# A helical minibinder against a DUF4031 domain

The starting design was an 82-residue helical minibinder, set against a DUF4031 domain-containing protein from Cyanophyceae mainly through helix 3, helix 4 and the loop between them. All structures here were computed, and each effect on binding is a prediction model's judgment rather than a measurement.

Target sequence: MAICVDFLVLQYPKSKQVARCGNLWCHLFEDAGDVEALHEFAIAIGLKKKYFQSHRFLPHYDLTPTLRARALKAGAIEKSSAEIVRKARLENRNA

Starting design: SIEALLRRLVERSRAGPSEEVRREVYELVRAIREAASSLEDFRRVAEQLLQQFFDEDEELYELIERALDRAERIVREAYAAQ

Predicted starting complex, target first:
Amino acid sequence: MAICVDFLVLQYPKSKQVARCGNLWCHLFEDAGDVEALHEFAIAIGLKKKYFQSHRFLPHYDLTPTLRARALKAGAIEKSSAEIVRKARLENRNA
Amino acid sequence: SIEALLRRLVERSRAGPSEEVRREVYELVRAIREAASSLEDFRRVAEQLLQQFFDEDEELYELIERALDRAERIVREAYAAQ
């Protein structure tokens, strides 16, 4: 059980209203699904709980590169979110 | 380049699935496979691609996922022969 950050990738919201100038973002998540631990960590590094994304495949906060660095200094570990998302999507397909 | 192909796919996929988007997935995955220096390098880049599209409709995500799985087998066999 760990607070994790994944990789900085170009993020395009599906709203189609967001103009992106090469913005890079990653996710802050808890790898066992402990959302309360995630909230406590996010608040400690300067995020507000209202920024939480309760996404069904990956509950997370979106981090800028500056916040990613702060999360790592505060004890988050680097970990890919890809396997968690693949498993969640597979379960959804088979439901 | 892989980055250029990725940016184009991200932008074009906003309109939803299409034959063009499908072709660009294959082109991007092929570029990733051909550029990989090891199986581990391929897997690392593949995970980043899946992360990029983590919130996509199932049709596009599954297309990318299956293309990457097929490419991984090719990369694994290429480095197993060394």
């Amino acid at each position: 059980m760990a607070i994790c950050v994944d990789f900085l990738v170009l993020q395009y919201p599906k709203s189609k209203q967001v103009a992106r100038c090469g913005n890079l973002w990653c996710h802050l998540f808890e790898d066992a699904g402990d959302v309360e631990a995630l909230h406590e960590f996010a608040i400690a590094i300067g995020l507000k709980k209202k920024y939480f994304q309760s996404h069904r495949f990956l509950p997370h906060y979106d981090l800028t590169p500056t916040l990613r660095a702060r999360a790592l200094k505060a004890g988050a570990i680097e970990k890919s979110s890809a396997e968690i998302v693949r498993k969640a999507r597979l379960e959804n397909r088979n439901a | 380049s892989i980055e250029a192909l990725l940016r184009r796919l991200v932008e074009r996929s906003r309109a939803g699935p299409s034959e063009e988007v499908r072709r660009e997935v294959y082109e991007l995955v092929r570029a990733i496979r051909e550029a990989a220096s090891s199986l581990e390098d391929f897997r690392r880049v593949a995970e980043q691609l899946l992360q990029q599209f983590f919130d996509e409709d199932e049709e596009l995500y599954e297309l990318i996922e299956r293309a990457l799985d097929r490419a991984e087998r090719i990369v694994r066999e290429a480095y197993a022969a060394q």

Helix 3 lay along the target's loop from Asp6 to Leu10, with helix 1 touching target Tyr12 nearby. The binder's connecting loop reached the target's His27, His55 and His60, while helix 4 faced a target helix bearing Val85, Arg86, Arg89 and Arg93. Each new design was made from, and compared with, the best so far, called the reference.

## Around the connecting loop

The first design had glutamine in place of Arg14, which lay against target Tyr12, and tryptophan in place of Phe53, which grazed target Arg89. Once these were in the sequence, predicted affinity was lower. Both new side chains kept the old contacts, and binder Phe54 gained target Leu58 while binder Asp55 stopped packing on target His55. These small shifts did not explain the decline.

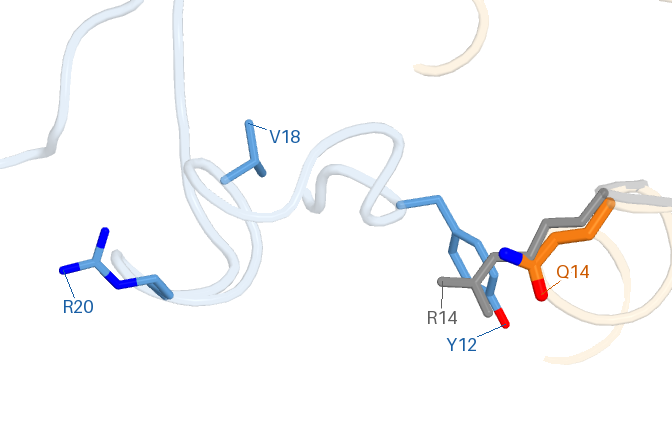
Glutamine (orange) in place of Arg14 (gray), with target Tyr12, Val18 and Arg20 in blue. Dashes in these pictures mark polar contacts in a single prediction; the text goes by what most predictions agree on, which may be fewer bonds.

Next came isoleucine in place of Tyr61, which rested on the target's Val85, Arg86 and Arg89, and lysine in place of Glu65, which formed salt bridges with target Arg86 and Arg93. Per the model, the pair probably lowered affinity greatly. No reliable complex emerged. Lysine would bring positive charge toward arginines, and isoleucine lacks tyrosine's broad ring, so either could have been responsible.

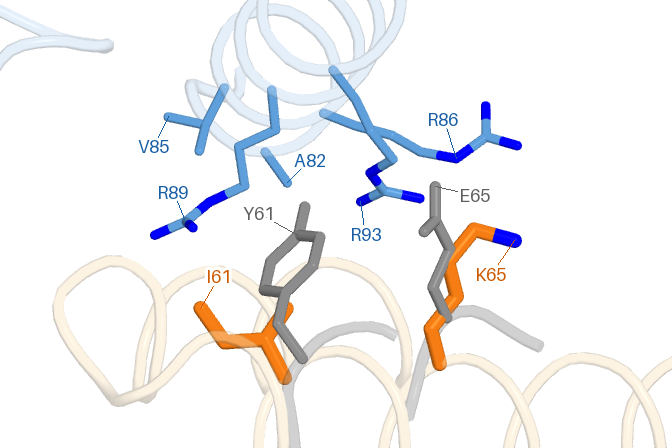
Isoleucine for Tyr61 and lysine for Glu65, with target Val85, Arg86, Arg89 and Arg93.

In the loop, leucine went in place of Phe54 and serine in place of Glu56. Phe54 had packed against the target's His27, His55, His60 and Val85, Glu56 had paired with target Lys14, and both had backbone hydrogen bonds to target Arg89. Introducing these substitutions increased predicted affinity, and the design became the reference. Leu54 nestled among the target's His27, His55, Leu58 and Val85, with its backbone bonded to that His55. Ser56 touched target Tyr12, and binder Gln52 gained a backbone-to-backbone hydrogen bond with the same tyrosine. Smaller side chains may have let the loop settle more comfortably.

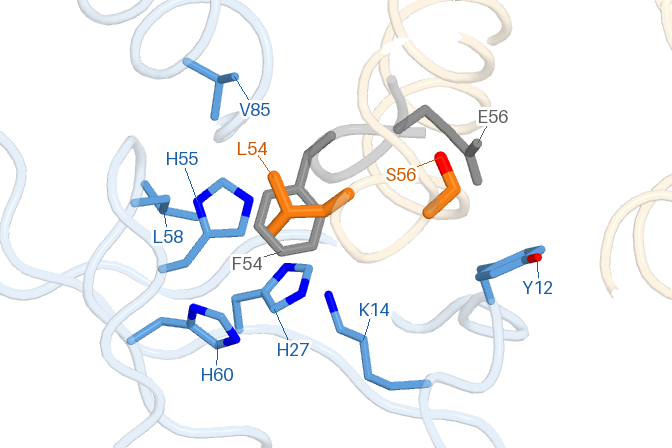
Leucine for Phe54 and serine for Glu56, with target Tyr12, Lys14, His27, His55, Leu58 and Val85.

Leucine was then tried in place of Asp55, which lay against target Lys14, with phenylalanine in place of Ser56, beside target Tyr12. What this did was sharply reduce predicted binding. The model could not place the binder with confidence. Larger, nonpolar side chains may have crowded the turn or disfavored its shape.

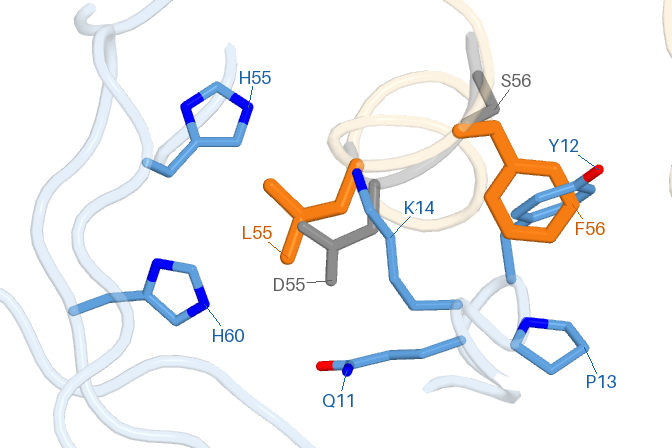
Leucine for Asp55 and phenylalanine for Ser56, overlaid on the earlier pose with target Tyr12, Pro13 and Lys14.

## The faces of helices 3 and 4

Binder Gln51 hydrogen-bonded to target Asp6 and the backbone of target Phe7, while Glu65 paired with target Arg86. The next design had methionine in place of Gln51 and tyrosine in place of Glu65. Once both were present, expected affinity was far lower, and the binding arrangement was uncertain. Methionine cannot reproduce an amide's hydrogen bonds, nor tyrosine a salt bridge, so the binder may have lost anchors on both helices.

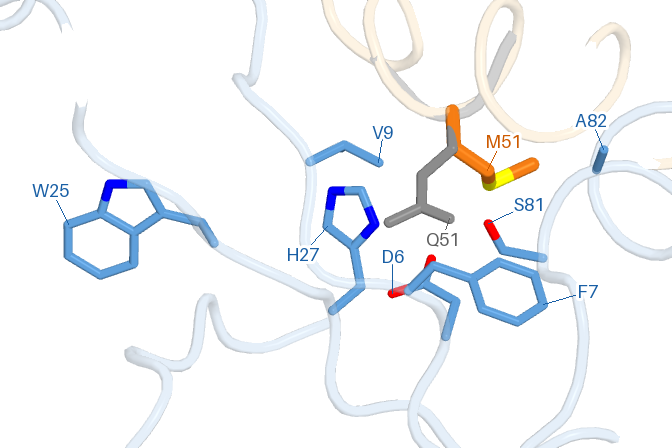
Methionine for Gln51, overlaid on the earlier pose with target Asp6, Phe7, Val9 and His27.

Another design had alanine in place of Val45, which made no lasting target contact, and asparagine in place of Glu47, which hydrogen-bonded to target Ser80 and touched target Ala82 near the like-charged target Glu83. Per the model, these probably left affinity about the same, and the reference stood. Asn47 kept only the Ala82 contact. The lost hydrogen bond may have been offset by relief from charge repulsion.

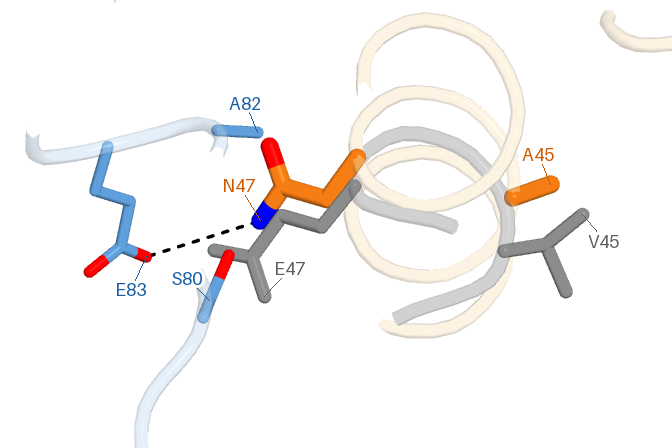
Asparagine for Glu47 and alanine for Val45, with target Ser80, Ala82 and Glu83.

Alanine in place of Tyr61, which covered target Val85 and Arg89, was combined with tyrosine in place of Asp69, a salt-bridge partner of target Arg86. Introducing them greatly decreased predicted affinity. No dependable pose was found. Helix 4 had given up both a packing surface and a negative charge, and either loss could have loosened it.

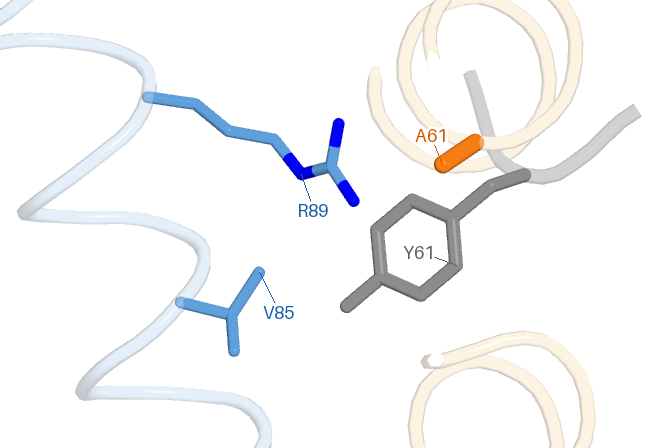
Alanine for Tyr61, with target Val85 and Arg89.

The following design put tyrosine in place of Phe53, which now leaned on target Tyr12, and arginine in place of Tyr61, over target Val85 and Arg89. Their effect was to reduce computed binding severely, leaving the pose unresolved. Arginine was the likelier culprit, since it would face the target's own arginines, whereas the other substitution added only a hydroxyl group.

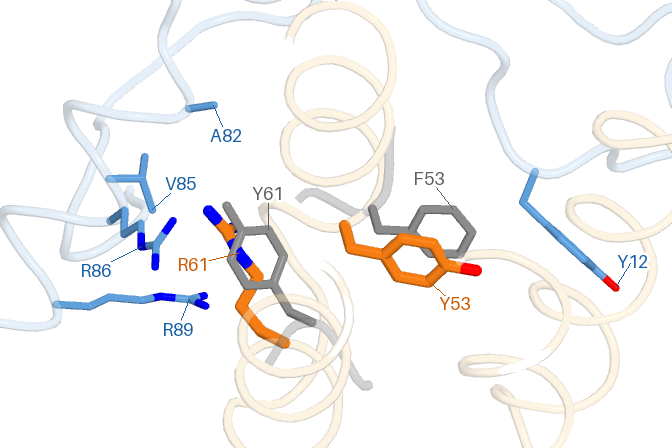
Arginine for Tyr61 and tyrosine for Phe53, with target Tyr12, Val85, Arg86 and Arg89.

Asparagine in place of Ser13, whose backbone hydrogen-bonded to target Tyr12, came with aspartate in place of Phe53, which packed on the same residue. With these in the sequence, predicted affinity was much lower, and the model settled on no trustworthy complex. Exchanging an aromatic ring for a small charged group plausibly spoiled packing against the tyrosine or within the binder, although Asn13 may have contributed.

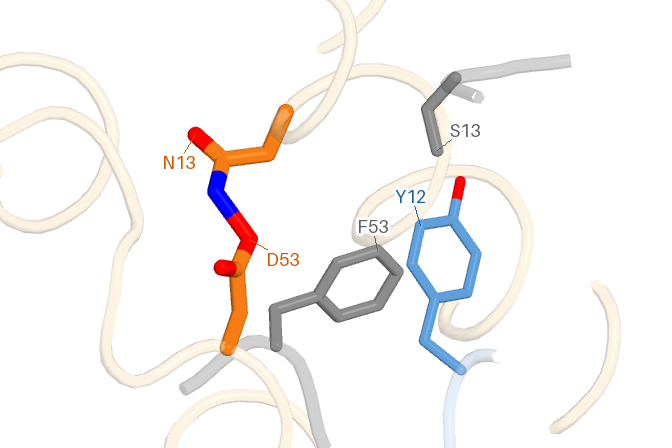
Aspartate for Phe53 and asparagine for Ser13, with target Tyr12.

## Charged and polar contacts

Lysine was put in place of Leu6, which had no persistent target contact, and aspartate in place of Glu58, then paired with target Arg56. Per the model, the combination probably boosted affinity, and it became the reference. Lys6 reached target Tyr12, and Asp58 formed salt bridges with both Arg56 and Arg89 of the target. Binder Gln51 also gained target His27. The shorter acid may have sat better between the arginines, though its share of the gain was not isolated.

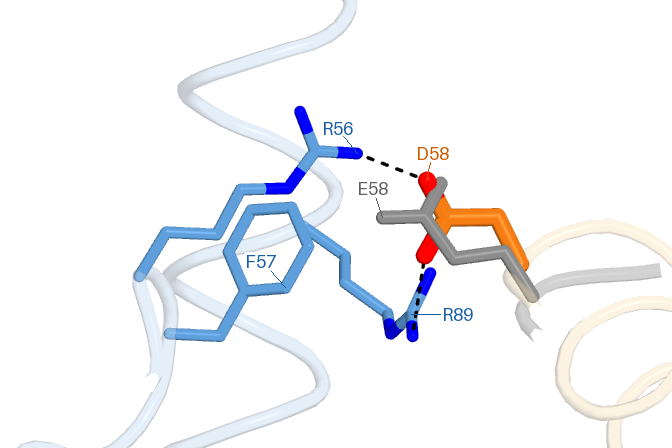
Aspartate for Glu58, with target Arg56, Phe57 and Arg89.

Aspartate then went in place of Leu50, which touched target Ala82, and glutamine in place of Glu65, the partner of target Arg86. Introducing this pair decreased modelled affinity steeply. Asp50 still met Ala82, but Gln65 had no stable hold on the target. Glutamine is about the size of glutamate, which suggested that the charge mattered, although an acid against nonpolar Ala82 could also have been costly.

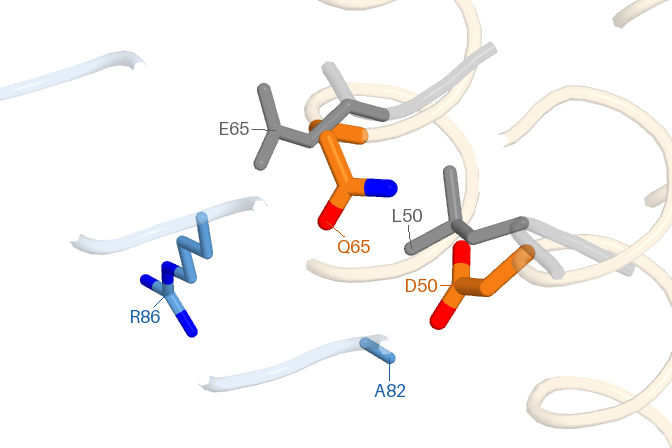
Aspartate for Leu50 and glutamine for Glu65, with target Ala82 and Arg86.

Binder Glu65 and Asp69, a helical turn apart, both formed salt bridges with target Arg86. One design had valine in place of the former and asparagine in place of the latter. What these did was reduce expected binding drastically. The binder's position could not be predicted reliably, probably because neither residue could now balance the arginine's charge.

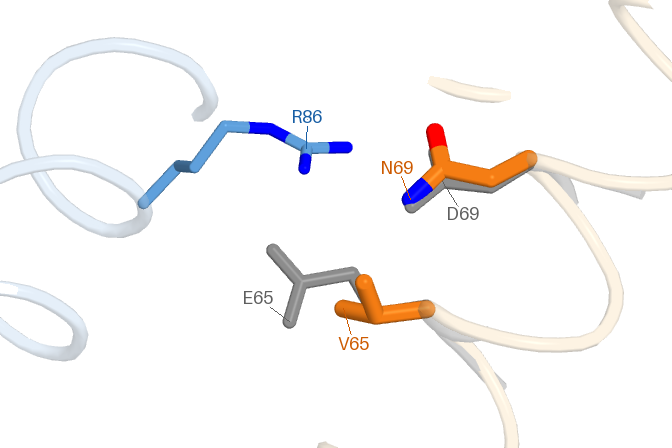
Valine for Glu65 and asparagine for Asp69, overlaid on the earlier pose with target Arg86.

Glutamate was placed at two sites: in place of Gln51, the hydrogen-bond partner of target Asp6, and in place of Asp55, which only brushed target His55. Once both were in, predicted affinity was lower. Glu55 touched target Pro13. Glu51 kept the bond to the target's Phe7 backbone and added one to target Ser80, but lost target Val9 and His27. It also set a negative charge beside Asp6 where a hydrogen bond had been, a likely source of the penalty.

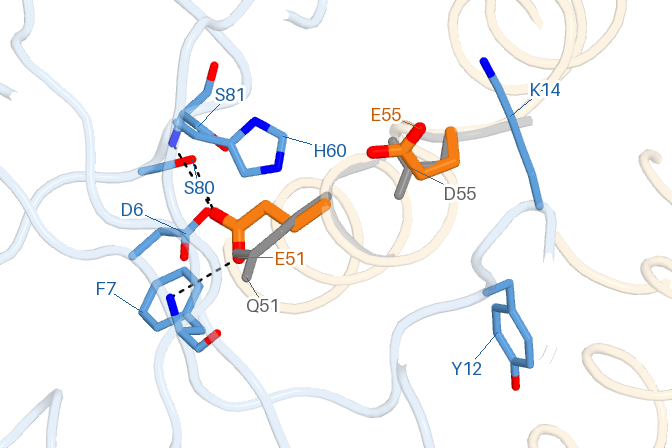
Glutamate for both Gln51 and Asp55, with target Asp6, Phe7, Lys14 and Ser80.

The next design had glutamate in place of Leu54, seated among the target's His27, His55, Leu58 and Val85, and aspartate in place of Glu65, opposite target Arg86. Per the model, these probably lowered affinity by a wide margin. Asp65 preserved the salt bridge, whereas Glu54 hydrogen-bonded to His27 and withdrew from the rest of its pocket. A charge in that partly nonpolar site seemed the main problem, though the shorter reach of Asp65 could not be excluded.

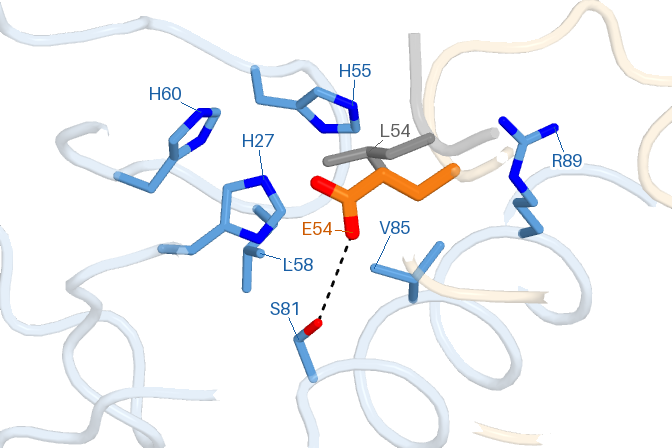
Glutamate for Leu54, with target His27, His55, Leu58 and Val85.

## Around target Tyr12 and the rim

Serine in place of Glu47, which rested on target Ala82, was paired with tyrosine in place of Phe53, against target Tyr12. Introducing them increased predicted affinity, making this design the reference. Ser47 only skimmed the target, and Tyr53 kept the packing on Tyr12. Binder Ser13 regained its backbone bond to that tyrosine, and binder Leu50 shifted from target Ala82 to Arg86. A slight reseating may explain the gain, which could not be assigned to either substitution. The tolerance of Tyr53 also strengthened the earlier case against Arg61.

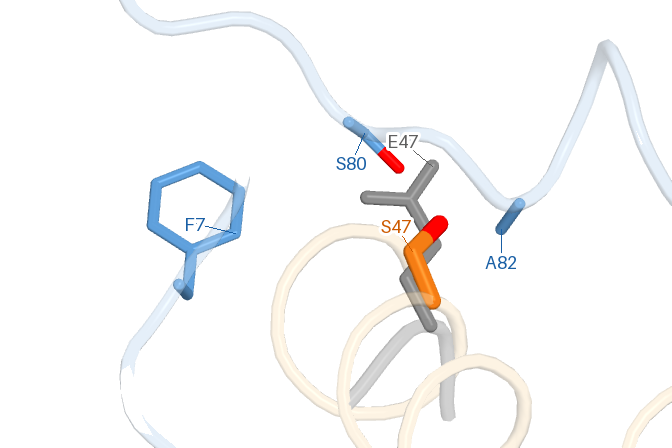
Serine for Glu47, with target Phe7, Ser80 and Ala82.

Tyrosine was tried in place of Asp55, now salt-bridged to target Lys14, with glutamine in place of Asp58, which bridged target Arg56 and Arg89. Their effect was to reduce predicted binding heavily. Tyr55 packed among the target's histidines and hydrogen-bonded to His27 and His60, while Gln58 kept just a hydrogen bond to Arg89. The new contacts apparently did not make up for the lost charge pairs.

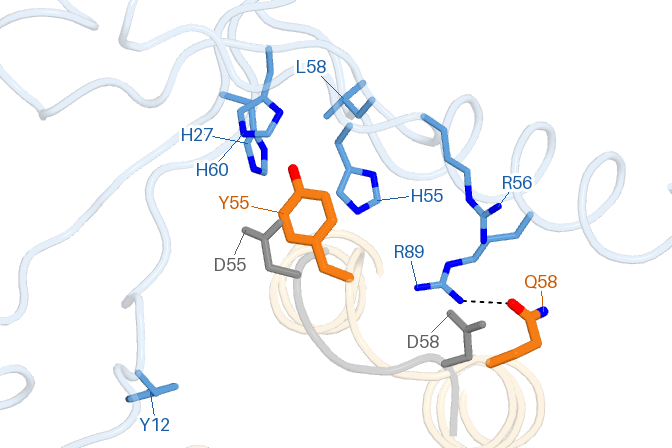
Tyrosine for Asp55 and glutamine for Asp58, with target His27, His55, Arg56, His60 and Arg89.

Valine in place of Leu60, which touched target Tyr12, accompanied glutamine in place of Glu65, still paired with target Arg86. With both in the sequence, computed affinity was far lower, and no convincing pose remained. This again implicated the charge at binder position 65, although valine, shorter and less suited to helices, may have added to the loss.

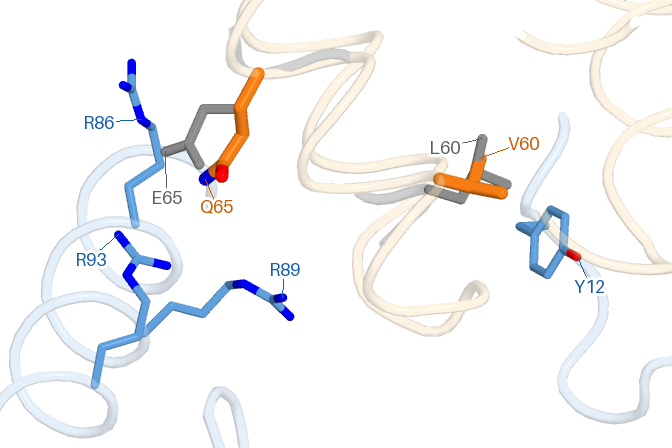
Glutamine for Glu65 and valine for Leu60, overlaid on the earlier pose with target Tyr12, Arg86 and Arg89.

Glutamate went in place of Arg14, now against target Ala19, and tyrosine in place of Gln48, against target Phe7. Per the model, the pair probably lowered affinity substantially. Tyr48 stayed on Phe7, but Glu14 made only glancing contact with target Pro13. Binder Leu60 left target Tyr12, and binder Leu50 slid back from target Arg86 to Ala82. The binder may have been nudged out of register, though the contacts did not account well for so large a drop.

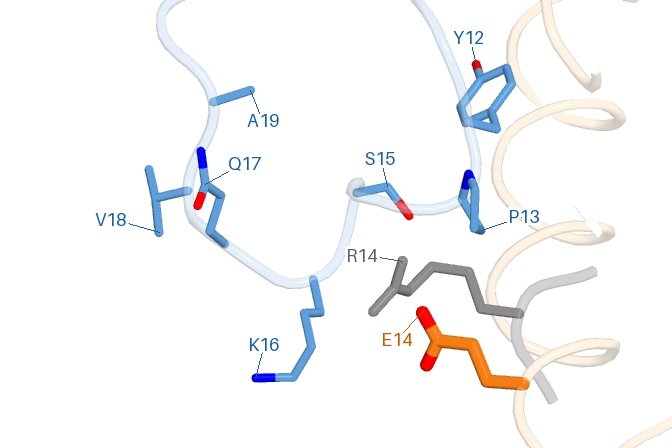
Glutamate for Arg14, with target Tyr12, Pro13, Lys16 and Ala19.

## What the target wants

The best design carried Lys6, Ser47, Tyr53, Leu54, Ser56 and Asp58. Its interface was modelled with confidence, and it was predicted to bind far better than the starting design.

Final design: SIEALKRRLVERSRAGPSEEVRREVYELVRAIREAASSLEDFRRVASQLLQQYLDSDDELYELIERALDRAERIVREAYAAQ

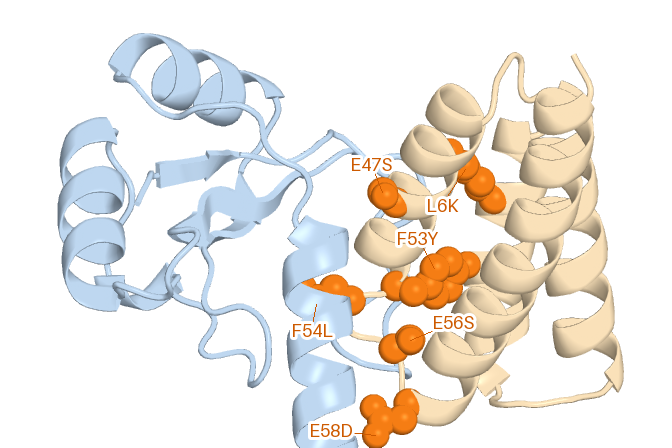
The final complex, with the target pale blue, the binder pale orange and side chains that differ from the start as orange spheres.

Because substitutions came in pairs, preferences at single positions remain inferences. The predictions favored an acidic face on helix 4, with Asp58, Glu62, Glu65 and Asp69 meeting the target's Arg56, Arg86, Arg89 and Arg93, and with the ring of binder Tyr61 against target Arg89. Every design that replaced Tyr61 or Glu65 fared far worse.

On helix 3, they favored the neutral amide of Gln51 beside target Asp6 and Phe7, Gln52 along the target's Val9 to Tyr12, and phenylalanine or tyrosine at position 53 against target Tyr12. In the loop, they favored leucine at 54 for the pocket of target His27, His55, Leu58 and Val85, followed by short, polar Asp55 and Ser56. Binder positions 45 and 47 appeared tolerant, while both designs that replaced Arg14 lost ground.

The predictions argued against neutral or positive replacements for the acids facing the target's arginines, acids at binder positions 50, 51, 53 or 54, and bulky side chains at 55 and 56.